Side-chain swaps in an antibody Fv against a lipocalin-like protein

The target is a lipocalin-like domain-containing protein from Alphaproteobacteria: MSVLGKWRIVELPGYEDDYADMVEPAYILFEKGRGEFAFGCVTGAFAGGAGHGSDRAAIAFDWNGNDELDPVCGFGSAELQADGSLRGEIRVHRGDEIRFIARRWPTFSTPC

The starting Fv, with VH and VL each numbered sequentially: VH: QVQLQESGPGLVKPSETLSLTCTVSGFSVGSARWHWVRQAPGKGLEWLGVILKKGYTLYNTPFTSRLTISVDTSKNQFSLKLSSVTAADTAVYYCARTTLTGETHWGQGTLVTVSS VL: EIVLTQSPDFQSVTPKEKVTITCRASQSVSNSLHWYQQKPDQSPKLLIKHASELESGIPSRFSGSGSGTDFTLTINSLEAEDAATYYCQQDNNNRVTFGQGTKLEIK

Every structure and outcome here is a computed prediction, and none is a laboratory measurement.

Trial 1 puts glutamine in place of VL Glu53 and leucine in place of VL Asn94. The predicted interface is better than that of the starting design. In CDR-L2, VL Gln53 gives up a salt bridge to target Arg94 but hydrogen-bonds to both its side chain and its backbone. In CDR-L3, VL Leu94 lies against target Tyr15 and Tyr19 as the asparagine does, offering the rings a more hydrophobic partner. Either swap could account for the gain, and both are carried forward in the running best.

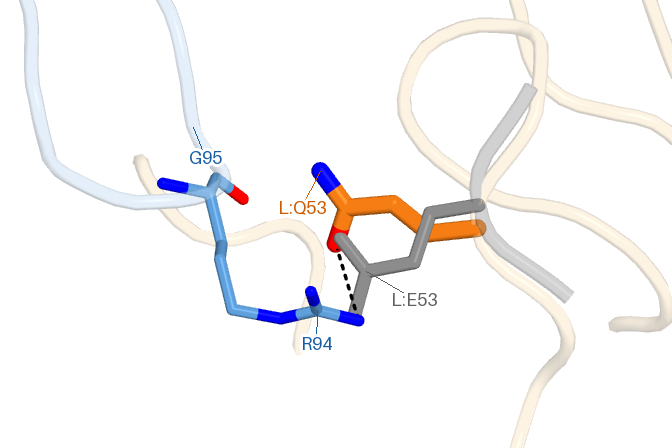
Glutamine (new, orange) in place of VL Glu53 (old, gray), with target Arg94 and Gly95 in blue. Here and below, any dashes link polar atoms that lie close in one sampled model; the text goes by what most predictions agree on, which may be fewer bonds.

Trial 2 puts tyrosine in place of both VH Ser31 and VL Leu94. This variant is predicted to bind worse than the running best. VH Tyr31 keeps the CDR-H1 contacts with target Glu68 and Leu69, and VL Tyr94 adds a hydrogen bond to target Tyr19. However, VH Lys53 loses its contact with target Val23 and its backbone hydrogen bond to target Glu68. The larger rings may shift the Fv enough to cost more than they add.

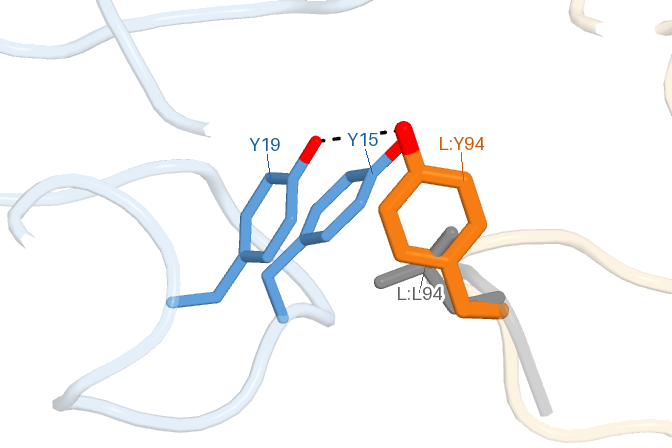
Tyrosine in place of VL Leu94, beside target Tyr15 and Tyr19.

Trial 3 puts valine in place of VH Phe27 and asparagine in place of VL Arg95. The modelled hold on the target is far looser. VH Phe27 only grazes target Asp70, whereas VL Arg95 forms a salt bridge with target Glu16, and neither replacement keeps a lasting contact. Hydrogen bonds from VL Ser32 and VL Gln53 also disappear. The lost charge pair is a plausible cause, though the phenylalanine may also support the shape of CDR-H1.

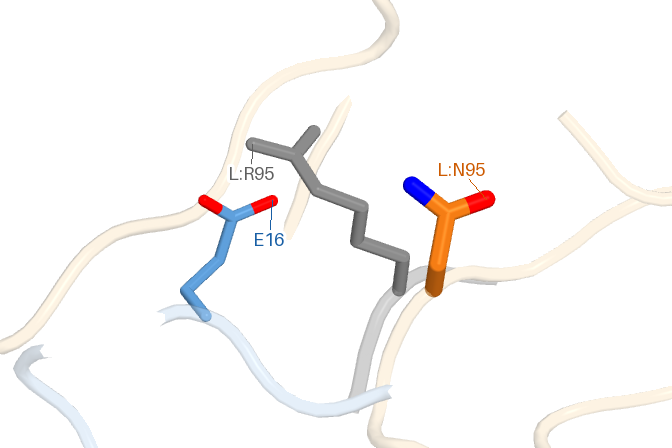
Asparagine in place of VL Arg95, with target Glu16.

Trial 4 puts leucine in place of VH Tyr56 and threonine in place of VL Ser30. The computed interface is far worse than that of the running best. From CDR-H2, VH Tyr56 hydrogen-bonds to target Asp18 and rests against Asp18, Tyr19 and Met22. Leucine, lacking both ring and hydroxyl, keeps only the Tyr19 contact. In CDR-L1, VL Thr30 drops the serine's hydrogen bond to target Glu97. The tyrosine looks like the larger loss, although the paired swaps cannot establish that.

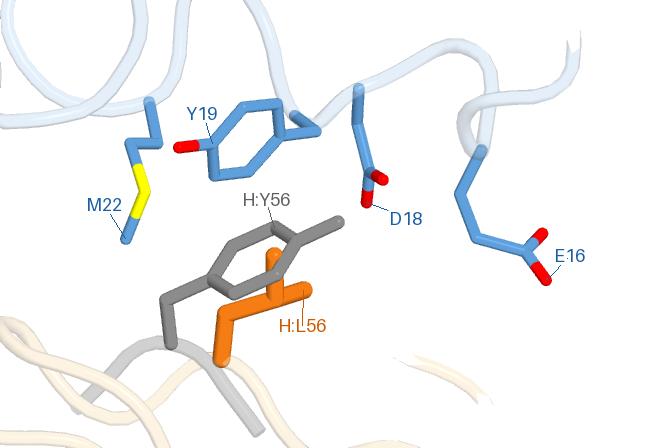
Leucine in place of VH Tyr56, with target Glu16, Asp18, Tyr19 and Met22.

Trial 5 puts glutamine in place of VH Ala32 and lysine in place of VL Asn93. The variant is expected to bind less well. VH Gln32 gains hydrogen bonds to target Glu68 and Asp70 where the alanine hardly reaches, while VH Lys53 loses its backbone bond to Glu68. VL Lys93 sits against target Gly14 and Tyr15, like the asparagine. These contacts do not clearly explain the decline.

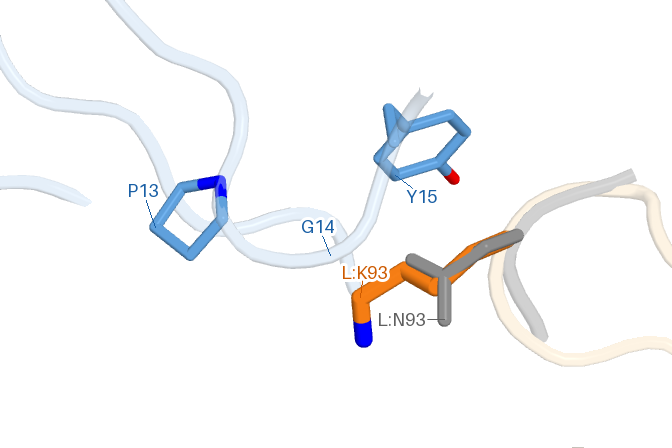
Lysine in place of VL Asn93, near target Pro13, Gly14 and Tyr15.

Trial 6 puts leucine in place of VH Lys53 and serine in place of VL His50. The predicted hold is much looser. VH Leu53 still meets target Cys41 and Glu68, but loses target Val23 and the backbone hydrogen bond to Glu68. VL His50 lies on target Gly95 and hydrogen-bonds to both the backbone and side chain of target Asp96, and serine appears too short to do the same. Two separate patches weaken together, so neither swap can take all the blame.

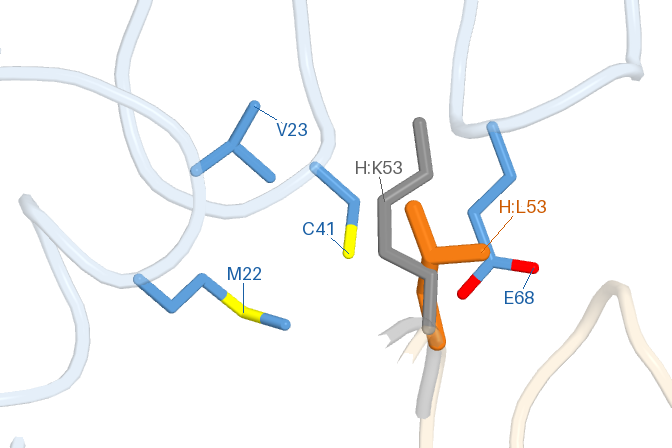
Leucine in place of VH Lys53, with target Met22, Val23, Cys41 and Glu68.

Trial 7 puts serine in place of VH Arg33 and histidine in place of VL Arg95. The predicted interface is far worse than the running best's. The arginines form salt bridges with target Asp67 and Glu16, respectively. The variant cannot be placed reliably on the target, so its contacts are unknown. A short serine and a mostly neutral histidine are probably poor substitutes for long, positive side chains on this acidic surface.

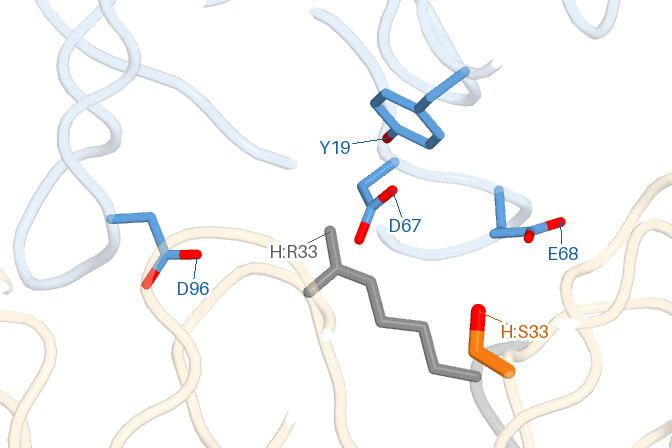
Serine in place of VH Arg33, with the variant laid onto the earlier design's pose near target Tyr19, Asp67, Glu68 and Asp96.

Trial 8 puts glycine in place of VH Ser31 and serine in place of VL Asp91. This variant is predicted to bind the target better. VH Gly31 makes a backbone-to-backbone hydrogen bond with target Leu69, perhaps helped by glycine's flexibility, and VH Phe27 settles against the same leucine. VL Ser91 scarcely contacts the target, but the swap removes a negative charge close to target Asp96 and presumably relieves repulsion. Both swaps join those from trial 1 in the new running best.

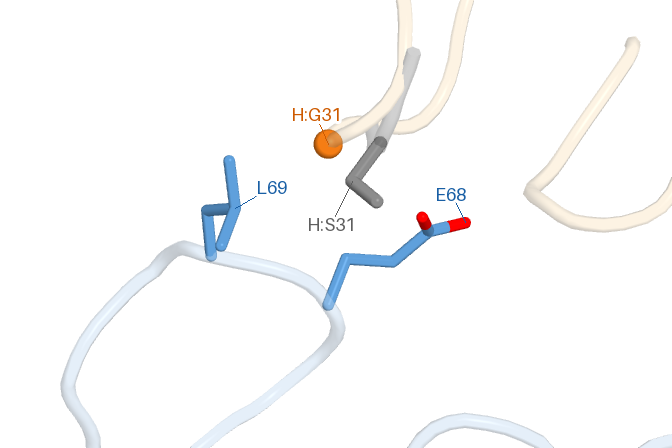
Glycine in place of VH Ser31, beside target Glu68 and Leu69.

Trial 9 puts methionine in place of VH Leu52 and isoleucine in place of VH Leu58. The modelled hold is neither tighter nor looser. VH Met52 covers target Met22 and Cys41, and VH Ile58 rests on target Glu16, just as the leucines do. These CDR-H2 positions seem to tolerate hydrophobic side chains of similar size. Neither swap is kept.

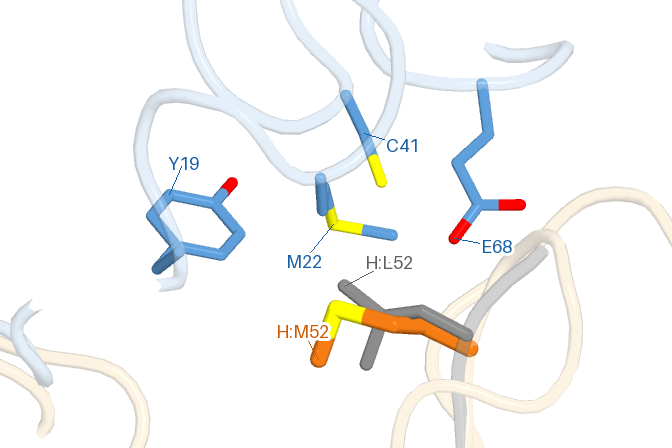
Methionine in place of VH Leu52, with target Tyr19, Met22, Cys41 and Glu68.

Trial 10 again puts isoleucine in place of VH Leu58, now with phenylalanine in place of VL Asn92. The computed interface is about equal to that of the running best, which stays unchanged. The isoleucine preserves the contact with target Glu16. VL Asn92 only brushes target Tyr15, and the phenylalanine skims target Pro13, Gly14, Tyr15 and Glu97 without seating firmly, which may be why its extra surface brings no evident gain.

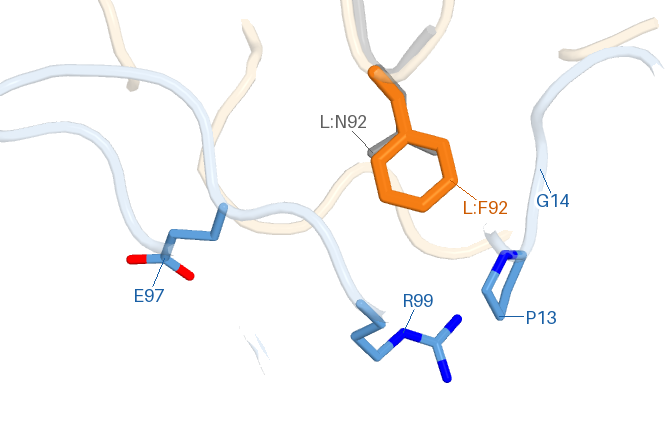
Phenylalanine in place of VL Asn92, near target Pro13, Gly14, Glu97 and Arg99.

Trial 11 puts asparagine in place of VH Lys53 and valine in place of VH Tyr56. The variant is predicted to bind far worse. VH Asn53 hydrogen-bonds to target Glu68 but no longer spans target Val23 and Cys41. VH Val56 keeps target Met22 while losing Asp18 and Tyr19. The disruption reaches CDR-H1, where the VH Gly31 backbone bond and the VH Arg33 salt bridge vanish. With trials 4 and 6, this suggests that the reach of the lysine and tyrosine helps position VH.

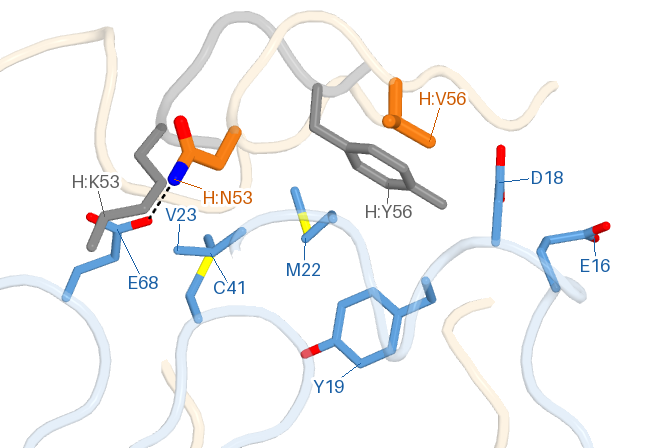
Asparagine in place of VH Lys53 and valine in place of VH Tyr56, with target Asp18, Tyr19, Met22, Val23, Cys41 and Glu68.

Trial 12 puts glutamine in place of VH Thr101 and phenylalanine in place of VL Leu94. The predicted interface is much worse than the running best's. In CDR-H3, VH Gln101 remains only loosely near target Val92 through Gly95, while also approaching target Pro71 and Val72. VL Phe94 retains target Tyr15 and Tyr19. The losses appear elsewhere, as CDR-H2 gives up contacts with target Met22 and Val23. Added bulk may displace the Fv, as suspected with the aromatic rings in trial 2.

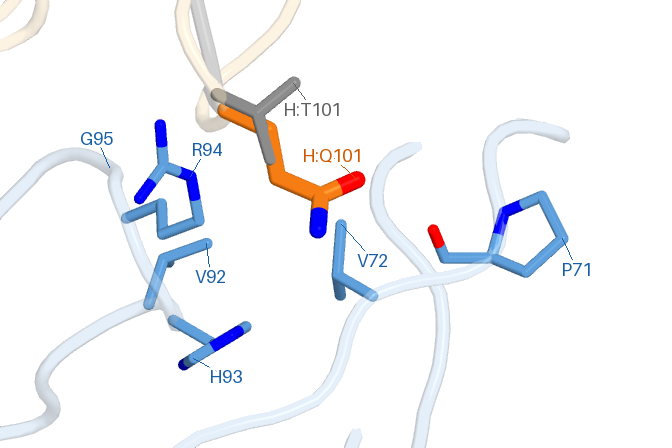
Glutamine in place of VH Thr101, near target Pro71, Val72 and Val92 through Gly95.

Trial 13 puts glutamine in place of VH Ala32 and asparagine in place of VL Leu94. The variant is expected to bind about as well as the running best and is not kept. VH Gln32 again hydrogen-bonds to target Glu68 and Asp70, and the restored VL Asn94 meets the same two target tyrosines as leucine. Leucine therefore seems dispensable here, unless the glutamine is compensating for its loss.

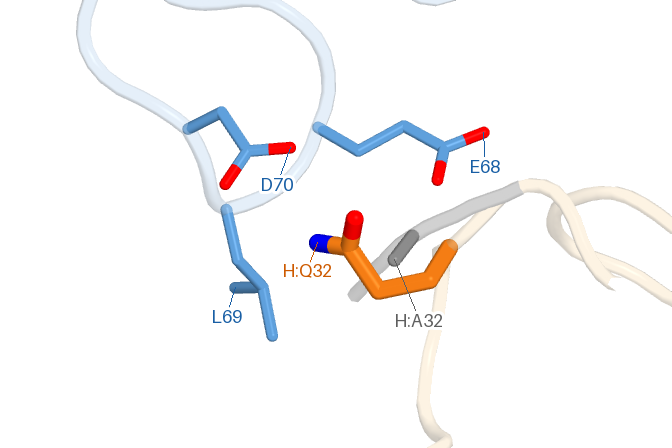
Glutamine in place of VH Ala32, with target Glu68, Leu69 and Asp70.

Trial 14 puts glutamine in place of VH Ala32 and isoleucine in place of VL Ser30. The predicted hold is looser. VH Gln32 bonds to target Asp70 but not to Glu68 this time, and VH Phe27 leaves target Leu69. VL Ile30 trades the serine's hydrogen bond for nonpolar contact with target Glu97 and Arg99. A branched hydrophobic group may suit those charged residues poorly, though its effect is not isolated.

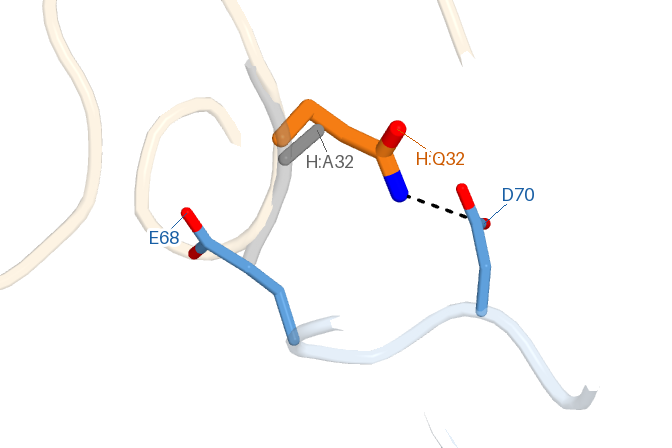
Glutamine in place of VH Ala32, beside target Glu68 and Asp70.

Trial 15 puts lysine in place of VH Leu58 and valine in place of VH Leu100. The modelled interface is worse than that of the running best. VH Lys58 keeps the contact with target Glu16 and adds salt bridges to it and to target Asp18. VH Val100 retains the backbone hydrogen bond to target Asp96 but no longer presses against that residue, and VL Leu94 loses target Tyr15. The lost packing may outweigh the new charge pairs, which must also pay for shedding water.

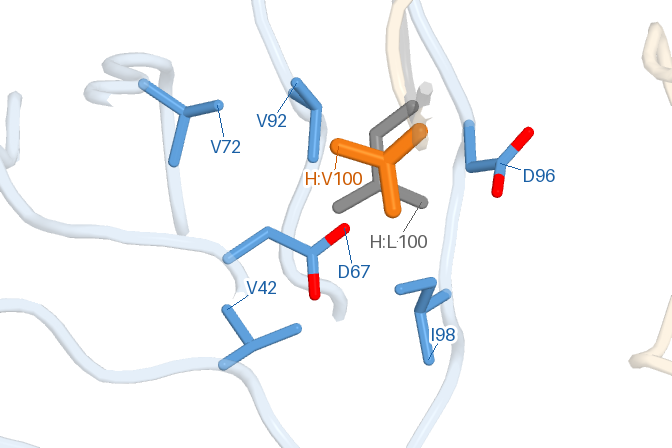
Valine in place of VH Leu100, among target Val42, Asp67, Val72, Val92, Asp96 and Ile98.

Trial 16 puts leucine in place of VH Lys54 and arginine in place of VL Ser30. The variant is predicted to bind about equally well, and neither swap is kept. VH Leu54 touches target Val23 as the lysine does, suggesting that this contact needs no charge. VL Arg30 hydrogen-bonds to the backbone of target Glu97 instead of its side chain and lies against target Arg99, where like charges may offset the added contact.

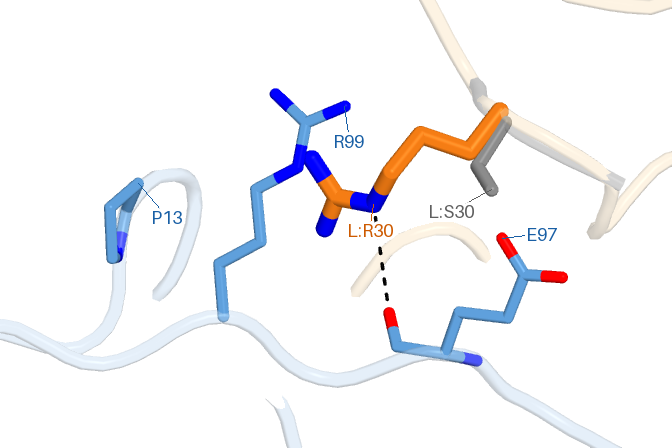
Arginine in place of VL Ser30, near target Pro13, Glu97 and Arg99.

Trial 17 puts asparagine in place of VH Ala32 and glycine in place of VL Ser30. The computed hold is essentially unchanged, and the running best stands. VH Asn32 adds a hydrogen bond to target Asp67, and VH Lys53 exchanges its backbone bond to target Glu68 for a salt bridge. Meanwhile VH Gly31 loses its bond to target Leu69, and VL Gly30 lets go of target Glu97. The gains and losses appear to cancel.

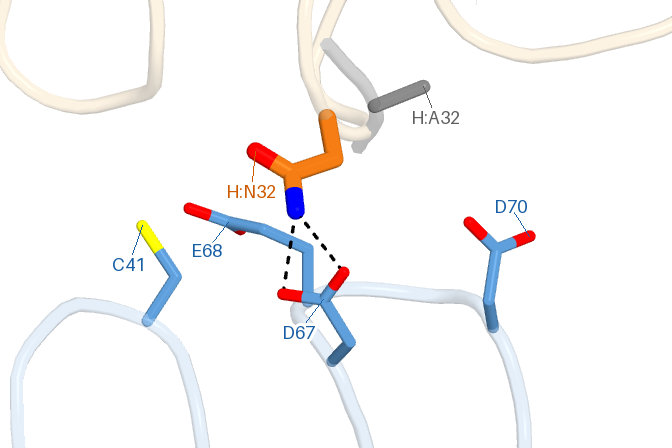
Asparagine in place of VH Ala32, with target Cys41, Asp67, Glu68 and Asp70.

Trial 18 puts phenylalanine in place of VH Ser28 and histidine in place of VH Leu58. The predicted interface is worse than the running best's. VH Phe28 lies against target Leu69, which the serine only grazes, and VH His58 adds a hydrogen bond to target Glu16. Yet VH Tyr56 loses target Tyr19, and VL Leu94 loses target Tyr15. As in trial 15, new polar contacts seem unable to make up for poorer packing around the target's tyrosines.

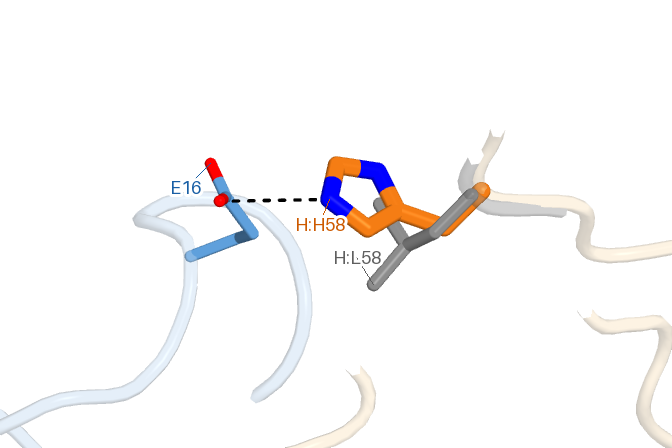
Histidine in place of VH Leu58, beside target Glu16.

The best design overall comes from trial 8 and is predicted to bind far better than the starting Fv, with a confidently modelled interface. It carries glycine in place of VH Ser31, glutamine in place of VL Glu53, serine in place of VL Asp91 and leucine in place of VL Asn94.

Its sequence is: VH: QVQLQESGPGLVKPSETLSLTCTVSGFSVGGARWHWVRQAPGKGLEWLGVILKKGYTLYNTPFTSRLTISVDTSKNQFSLKLSSVTAADTAVYYCARTTLTGETHWGQGTLVTVSS VL: EIVLTQSPDFQSVTPKEKVTITCRASQSVSNSLHWYQQKPDQSPKLLIKHASQLESGIPSRFSGSGSGTDFTLTINSLEAEDAATYYCQQSNNLRVTFGQGTKLEIK

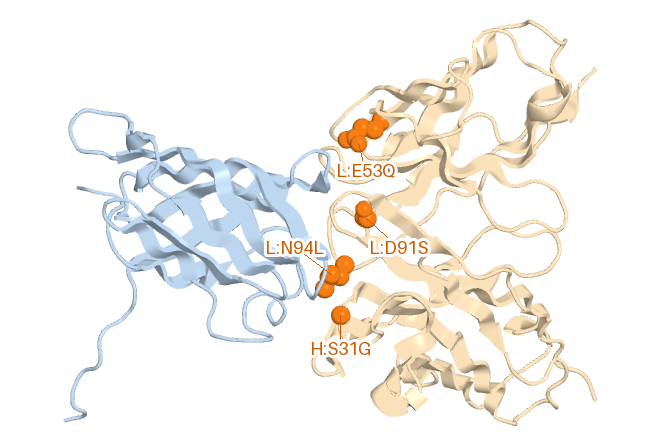
The whole final complex, with the target pale blue, the binder pale orange and the side chains that differ from the start as orange spheres.

Because every trial pairs two swaps, preferences at single positions are inferences. The predictions favor positive partners for the target's acidic residues: VH Arg33 for Asp67, VL Arg95 for Glu16, and the untested VH Arg97 for Asp70. Along target Arg94 to Asp96, they favor hydrogen bonds from VL Ser32, VL His50 and VL Gln53, a full-length leucine at VH 100, and a small neutral residue at VL 91. In CDR-H2 they favor the long lysine at VH 53 and the ring and hydroxyl of VH Tyr56, with medium hydrophobic side chains at VH 52 and 58. Glycine suits VH 31 beside target Leu69, and leucine or asparagine suits VL 94 against target Tyr15 and Tyr19.

VH 54 and VL 92 appear tolerant, and VL 30 accepts serine, glycine or arginine, although variants with threonine or isoleucine there fare worse. The predictions argue against removing the salt-bridging arginines, shortening VH Lys53, VH Tyr56 or VL His50, leaving a negative charge beside target Asp96, or putting an aromatic ring at VL 94. They do not favor extra hydrogen bonds or salt bridges that come at the expense of existing packing.